# Fitting an antibody to an archaeal EF-Tu-type domain

This site posed a problem of mixed chemistry: nonpolar side chains lay among acidic and basic ones, across both strands and loops. A binder had to cover the greasy parts while accommodating the charges beside them. The target was an archaeal elongation factor Tu-type domain-containing protein, and the binder an antibody Fv.

Target: MVYPGRLLYLKDHTFRAKGPAIVGMRVVAGRVHIGQRIMKLDGTPVGQIKSLRTRDSEDVKQGVEGDELAVAVRGPTVGRHIEELDEFYVDVPESHAKRLKNIELDSKEQEILDELIKLHRKENHFWGR

Starting Fv: VH: QVQLVQSGAEVKKPGSSVKVSCKASGYTFDLYHIHWVRQAPGQGLEWIGWIAPLDNKTEYNEKFKGKATITADESTNTAYMELSSLRSEDTAVYYCARADFGRTLDYWGQGTLVTVSS VL: DIQMTQSPSTLSASVGDRVTITCRSSQSLLLSDGENYLEWYQQKPGKAPKLLIYKASNLESGVPARFSGSGSGTEFTLTISSLQPDDFATYYCFQSLKKPYTFGQGTKVEVK

Predicted complex (target, then binder):
Amino acid sequence: MVYPGRLLYLKDHTFRAKGPAIVGMRVVAGRVHIGQRIMKLDGTPVGQIKSLRTRDSEDVKQGVEGDELAVAVRGPTVGRHIEELDEFYVDVPESHAKRLKNIELDSKEQEILDELIKLHRKENHFWGR
Amino acid sequence: QVQLVQSGAEVKKPGSSVKVSCKASGYTFDLYHIHWVRQAPGQGLEWIGWIAPLDNKTEYNEKFKGKATITADESTNTAYMELSSLRSEDTAVYYCARADFGRTLDYWGQGTLVTVSS
Amino acid sequence: DIQMTQSPSTLSASVGDRVTITCRSSQSLLLSDGENYLEWYQQKPGKAPKLLIYKASNLESGVPARFSGSGSGTEFTLTISSLQPDDFATYYCFQSLKKPYTFGQGTKVEVK
């Protein structure tokens, strides 16, 4: 199940600009997992998370609110597609968004899900129904 | 444990150059910037620049552009700083330091004294 | 360039005293991410600086709890609640918001 998440690209946390981009992010709300896609807060697709590492250089599969992680993202180039202080949503697949309607989310997770549904419905009016 | 070990003290003549090394151990070298900071005798601390070792991307204090060149060798977990066209005012202790997530300059090398004299 | 001014330049104190050091920046160090990009370092003669406080108020791991940092924007304070013999040193504030990153001129805490 892909849960909602919101990420902040931290200042001075650019480790590699591309191929993949490796940058430091804070999980501002919700959660994030390897393999998930992320998008900008306006819905612009960014890329796919390939790895997550703690500041102690341990590979982890998931990040939760408050975590600061080195995030490898395939797709974007720093300075062209993303830059410091950008924020992102975890892009919840439509099938998961439908199932999440039947799950009690915290208020921050619900807010993100509502925004994702709104954003996706700009392209598909029935998205998540 | 995190450790930054710098090369030994240098005595140089004006007009020459010096290359100071900073060997890192105890962490993933690629995921942290290395900064260089100097301290002239009896003086405070002055930021020179940093390097992101994975990309070899650098940023410099404009004061040190053309004076300092920062590089890194990922295969040896070592950062370098070369000072060119040395003058007496370049006499200082030069430190390397690691920048961590949410903490700036959390581990420092022991310092390298560079003395420039005739 | 952001100028960092510490006060006082030298401070004479006795063991057990409460010590307060002020750092003032010429520009706000508060960024839109909600963080103040201000650190405090301790340096003893012949040794490298040691990180005490990061992002204005967070105590670095392994630093004694008698050290604390406070402030936001342009004015910041390092406090030592009860000075110990190991605390006689020079203290520097450092801004990492805008290049070139800059240190304060230092505050020497010495035996009264």

All structures and binding outcomes here came from computation, not measurement. Numbering runs sequentially along each chain, and residues not marked heavy or light belong to the target. Each mutant was made from, and compared with, the best design so far, called the parent.

## Heavy Ala99 to Gln, heavy Phe101 to Trp

Heavy Ala99, in CDR-H3, made no steady contact, while heavy Phe101 lay against His13, Phe15, Arg55, Glu68, Leu69 and Ala70. Computed binding went up, and this mutant became the parent.

The tryptophan kept those neighbours and added Leu10 and Gly24, and the glutamine hydrogen-bonded to the Asp12 backbone. Both plausibly filled unused space. Nearby, heavy Leu31 shifted from Arg53 toward Phe15 and Arg55.

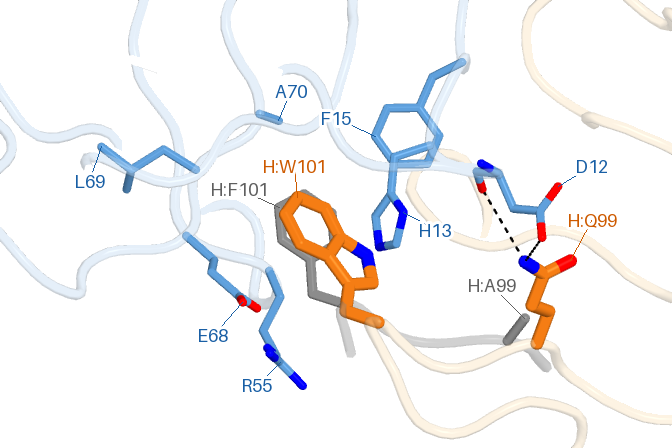
Heavy Phe101 to Trp and Ala99 to Gln near Asp12, His13 and Phe15, with old side chains gray, new ones orange and target residues blue. Only one of the repeated predictions is pictured each time, with dashes for its possible hydrogen bonds; a bond that most other predictions lack is treated as absent in the text.

## Light Leu31 to Met, light Tyr37 to Arg

In CDR-L1, light Leu31 rested on Lys11 and Leu85, and light Tyr37 on Lys11. The mutant ranked far lower and was dropped.

No reliable pose emerged. Arginine beside Lys11 may have been repelled, but the methionine could also have contributed.

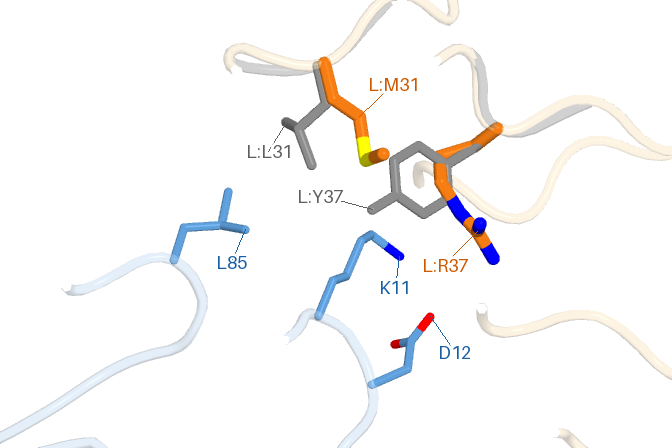
Light Leu31 to Met and Tyr37 to Arg, overlaid on the parent's pose near Lys11, Asp12 and Leu85.

## Light Asp33 to Asn, light Tyr37 to Lys

Light Asp33 touched Leu85, and light Tyr37 lay against Lys11. This pair badly underperformed in silico, so the parent stayed.

Its placement was also uncertain. Removing an acid and adding a base made the loop more positive, probably a poor match for Lys11.

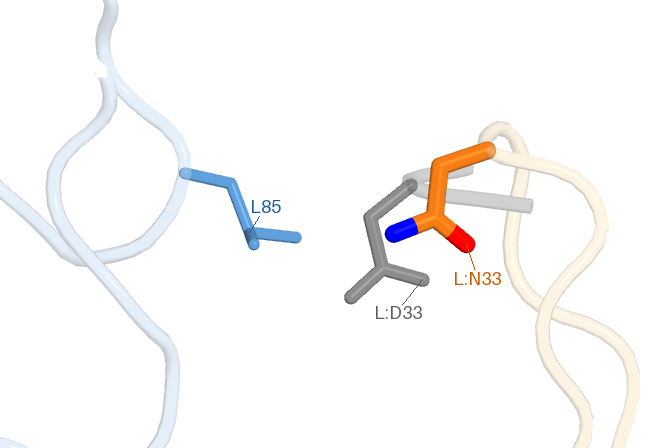
Light Asp33 to Asn, overlaid on the parent's pose beside Leu85.

## Heavy Leu31 to Arg, heavy Leu54 to Lys

Heavy Leu31, in CDR-H1, covered Phe15, Arg55, Ser57 and Ala70; heavy Leu54, in CDR-H2, met Phe15 and Arg16. Computed binding fell sharply, and neither edit was kept.

The new arginine sat near Arg53 and the lysine against Arg16. Both had left Phe15, suggesting that nonpolar packing had been traded for repulsion.

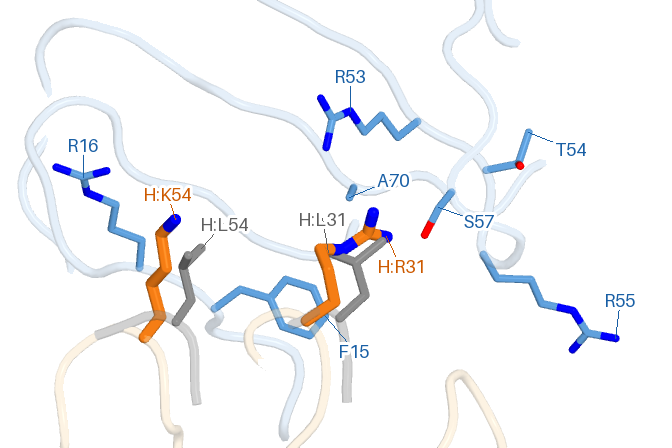
Heavy Leu31 to Arg and Leu54 to Lys near Phe15, Arg16 and Arg53.

## Heavy Leu31 to Val, heavy Asp55 to Tyr

Besides shortening heavy Leu31 at the Phe15 patch, this mutant replaced heavy Asp55, which touched Arg16 and hydrogen-bonded to the Ala17 backbone. It ranked well below the parent and was discarded.

Without a dependable pose, the cause remained open. Valine may have lacked reach, or tyrosine may have fitted poorly in the small acid's place.

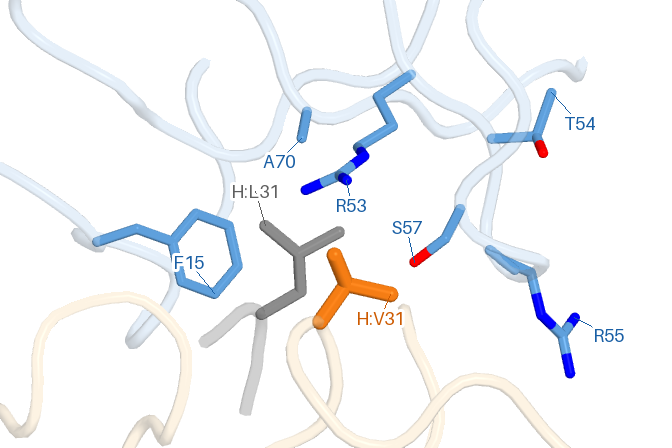
Heavy Leu31 to Val near Phe15, Arg55, Ser57 and Ala70.

## Heavy Leu54 to Met, light Leu97 to Ala

Heavy Leu54 contacted Phe15 and Arg16, whereas light Leu97, in CDR-L3, only grazed Lys11. The mutant outperformed the parent in silico and replaced it.

Methionine kept both contacts and reached Ile22, plausibly because it is longer and more flexible. The alanine still grazed Lys11, and heavy His33 and light Tyr101 settled against Asp12. Either edit could have helped.

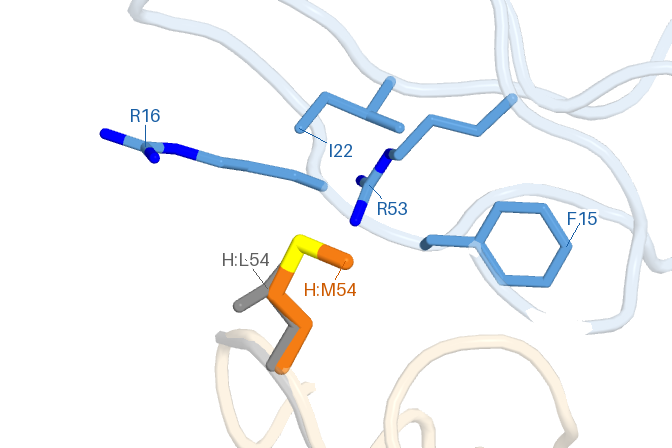
Heavy Leu54 to Met near Phe15, Arg16 and Ile22.

## Heavy Asp30 to Ala, heavy Leu31 to Glu

Heavy Asp30 brushed Phe15, next to heavy Leu31 on its patch. Computed binding went down steeply, leaving the parent in place.

The alanine made no lasting contact. The glutamate formed a salt bridge with Arg53 and a hydrogen bond to Ser57, but gave up leucine's packing, for which those polar gains apparently could not compensate.

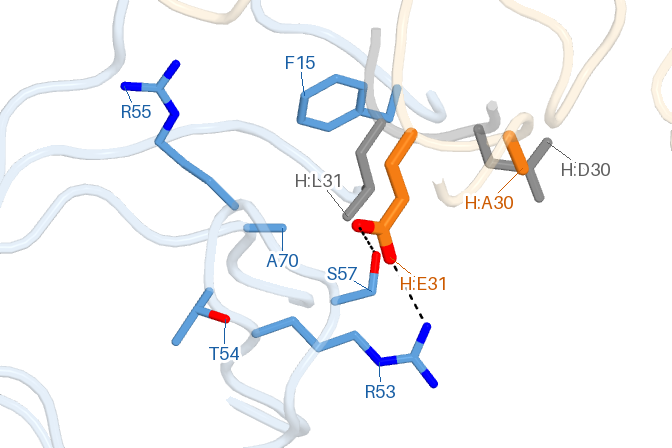
Heavy Leu31 to Glu and Asp30 to Ala near Phe15, Arg53 and Ser57.

## Heavy Gln99 to Lys, light Tyr101 to Glu

Both old residues lay against Asp12: heavy Gln99 bonded to its backbone, and light Tyr101 hydrogen-bonded to it and Lys11. The ranking was essentially unchanged, and the parent was retained.

The lysine made a salt bridge with Asp12, while the glutamate lost tyrosine's bonds and brought negative charge near that same acid. The effects may have cancelled.

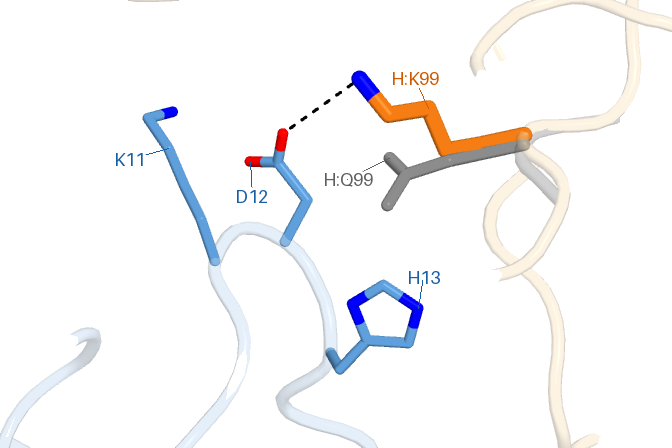
Heavy Gln99 to Lys near Lys11, Asp12 and His13.

## Heavy Asp30 to Gly, heavy Leu31 to Pro

These edits again replaced heavy Asp30, at the edge of Phe15, and the well-packed heavy Leu31. The mutant ranked much lower and was set aside.

Glycine made no steady contact, proline touched only Phe15, and heavy Met54 lost Arg16 and Ile22. Both substitutions alter backbone preferences, so the disturbance may have spread between loops.

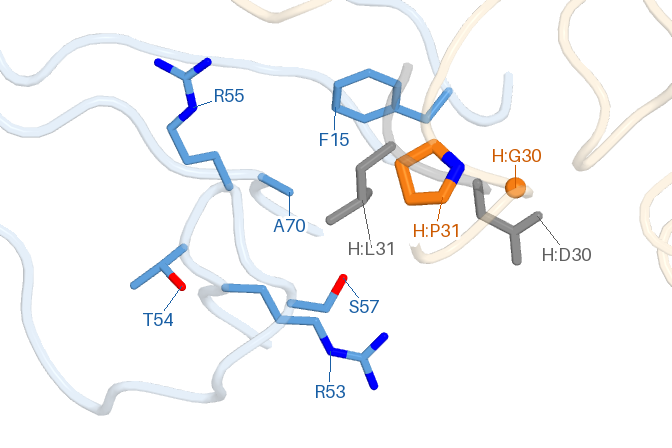
Heavy Leu31 to Pro and Asp30 to Gly near Phe15, Arg55 and Ala70.

## Heavy Leu31 to Phe, heavy Asp100 to Ile

Heavy Leu31 and heavy Asp100 both met Arg55, the first by packing and the second through a salt bridge. The mutant underperformed in silico and was not kept.

The ring contacted Arg53, Ser57 and Ala70 but missed Phe15 and Arg55, and the isoleucine merely skimmed His13. Loosening the hold on Arg55 from both positions was a plausible cost.

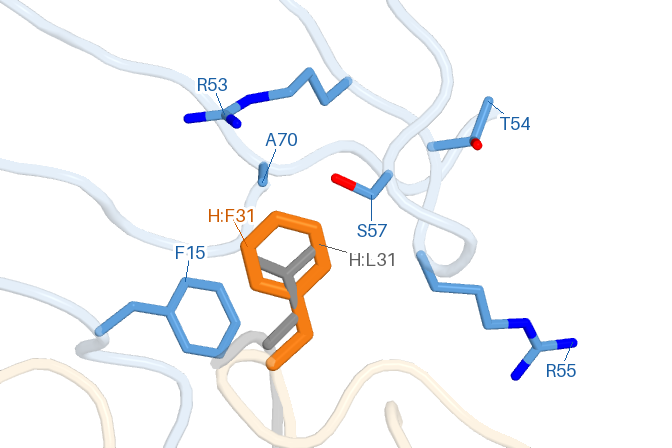
Heavy Leu31 to Phe near Phe15, Arg53, Arg55 and Ser57.

## Heavy Ala52 to Val, light Leu31 to Asp

Heavy Ala52 lightly touched Thr14 and Phe15; light Leu31 spanned Lys11 and Leu85. Computed binding dropped a long way, and the parent stood.

Valine pressed against Phe15 and aspartate paired with Lys11, but the contact with Leu85 from that position vanished, as did heavy His33's bond to the Thr14 backbone. Crowding, lost nonpolar cover, or both may have been responsible.

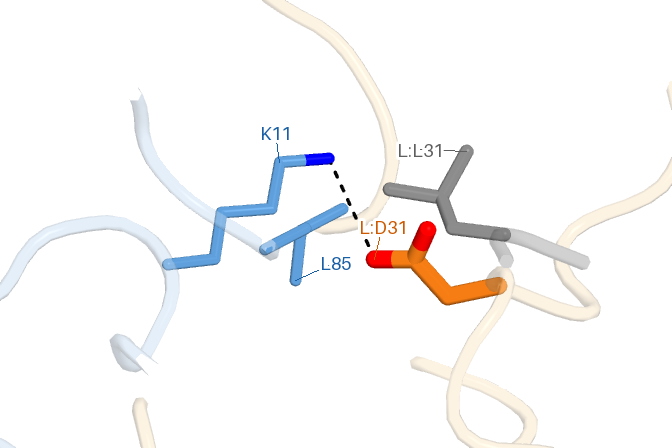
Light Leu31 to Asp beside Lys11 and Leu85.

## Heavy Thr28 to Asn, light Tyr37 to Pro

Heavy Thr28 bonded to the Asp56 backbone and touched Ser57, while light Tyr37 leaned on Lys11. This mutant ranked lower and went no further.

Asparagine bonded to Ser57 instead, and proline lost steady contact with the target. All the replacements of light Tyr37 had removed its ring, so that loss may have mattered apart from any charge.

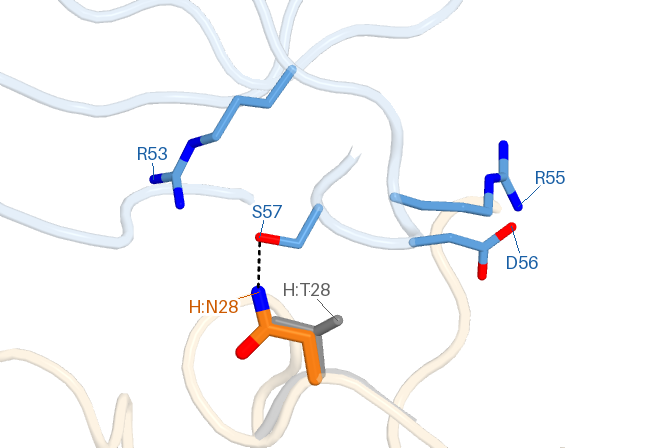
Heavy Thr28 to Asn near Asp56 and Ser57.

## Heavy Tyr32 to Arg, light Ser96 to Tyr

Heavy Tyr32 hydrogen-bonded to the Arg55 backbone, and light Ser96 used its own backbone to bond to Lys11. Computed binding rose, making this the new parent.

Both bonds survived, and the arginine also packed against Arg55. Heavy Asp55 gained contact with Arg16, and heavy Gln99 switched to the Asp12 side chain. Heavy Asp100 lost its salt bridge to Arg55, but heavy Arg103 no longer sat near that like charge. The contacts did not clearly explain the gain or assign it to either edit.

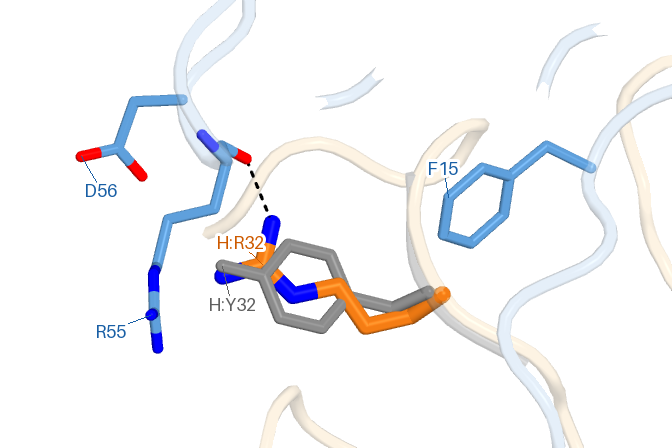
Heavy Tyr32 to Arg near Phe15, Arg55 and Asp56.

## Heavy Leu31 to Tyr, heavy His33 to Lys

Heavy Leu31 still occupied its patch, and heavy His33 touched Asp12 and bonded to the Thr14 backbone. The parent outperformed this mutant in silico and was retained.

Tyrosine preserved leucine's contacts and added Arg53, but lysine scarcely reached Asp12 or Thr14. That made the loss of histidine the likelier cause, though it was never tested alone.

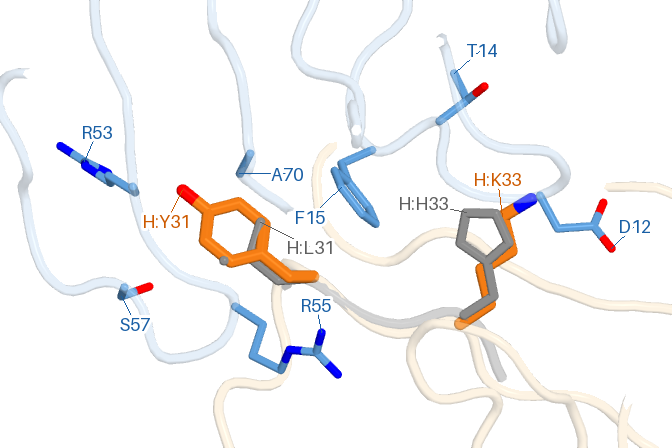
Heavy Leu31 to Tyr and His33 to Lys near Asp12, Thr14, Phe15 and Arg53.

## Heavy Met54 to Leu, heavy Trp101 to Phe

These edits restored two starting residues. Heavy Met54 had touched Phe15, Arg16 and Ile22, and heavy Trp101 the broad surface around His13 and Phe15. Computed binding went down, so the parent stayed.

Leucine held only Phe15, and phenylalanine missed Leu10 and Gly24. This supported the value of longer reach without separating the two positions.

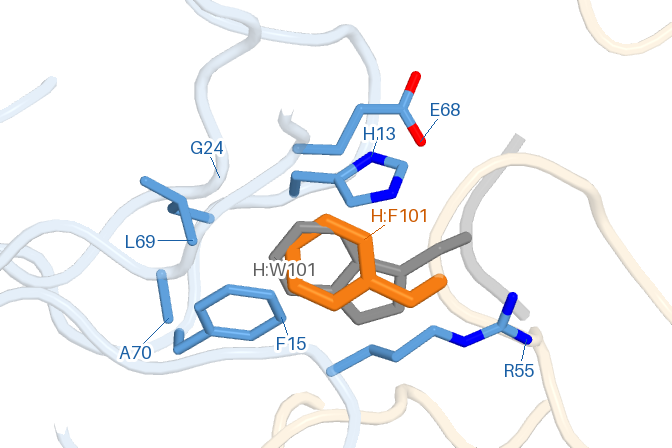
Heavy Trp101 to Phe near His13, Phe15, Gly24 and Leu69.

## The resulting design

The best design carried heavy Arg32, Met54, Gln99 and Trp101, with light Tyr96 and Ala97. It ranked far above the start, with a confidently predicted interface.

Final Fv: VH: QVQLVQSGAEVKKPGSSVKVSCKASGYTFDLRHIHWVRQAPGQGLEWIGWIAPMDNKTEYNEKFKGKATITADESTNTAYMELSSLRSEDTAVYYCARQDWGRTLDYWGQGTLVTVSS VL: DIQMTQSPSTLSASVGDRVTITCRSSQSLLLSDGENYLEWYQQKPGKAPKLLIYKASNLESGVPARFSGSGSGTEFTLTISSLQPDDFATYYCFQYAKKPYTFGQGTKVEVK

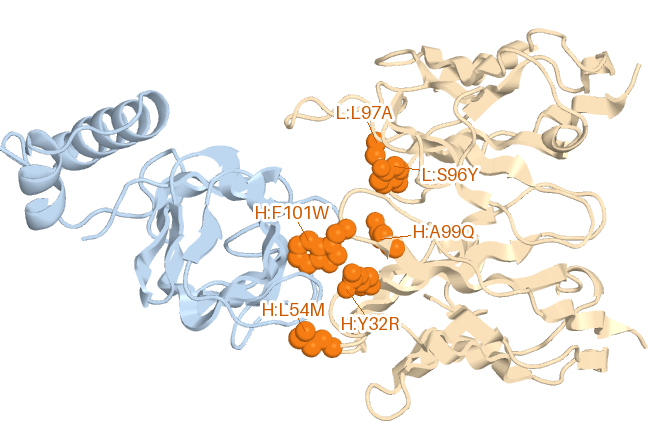
The final complex, with the target pale blue, the binder pale orange and side chains changed from the start as orange spheres.

## What this target wants

Edits always came in pairs, so preferences at single positions were inferences. The predictions favored nonpolar cover around Phe15: a large aromatic at heavy 101, leucine at heavy 31, and a long, flexible side chain at heavy 54 reaching Ile22.

Around that core, they favored hydrogen bonding: heavy Gln99 and light Tyr101 to Asp12, and heavy His33, Asp55, Arg32 and Thr28 to the backbones of Thr14, Ala17, Arg55 and Asp56, respectively. Light Leu31 and Tyr37 were best left against Lys11, with the leucine also covering Leu85.

The predictions disfavored proline in the contacting CDR1 positions tried, and salt bridges bought at the expense of leucine packing. They also disfavored new positive charge facing Lys11, Arg16 or Arg53, although arginine was accommodated at heavy 32, where it could bond to the target's backbone.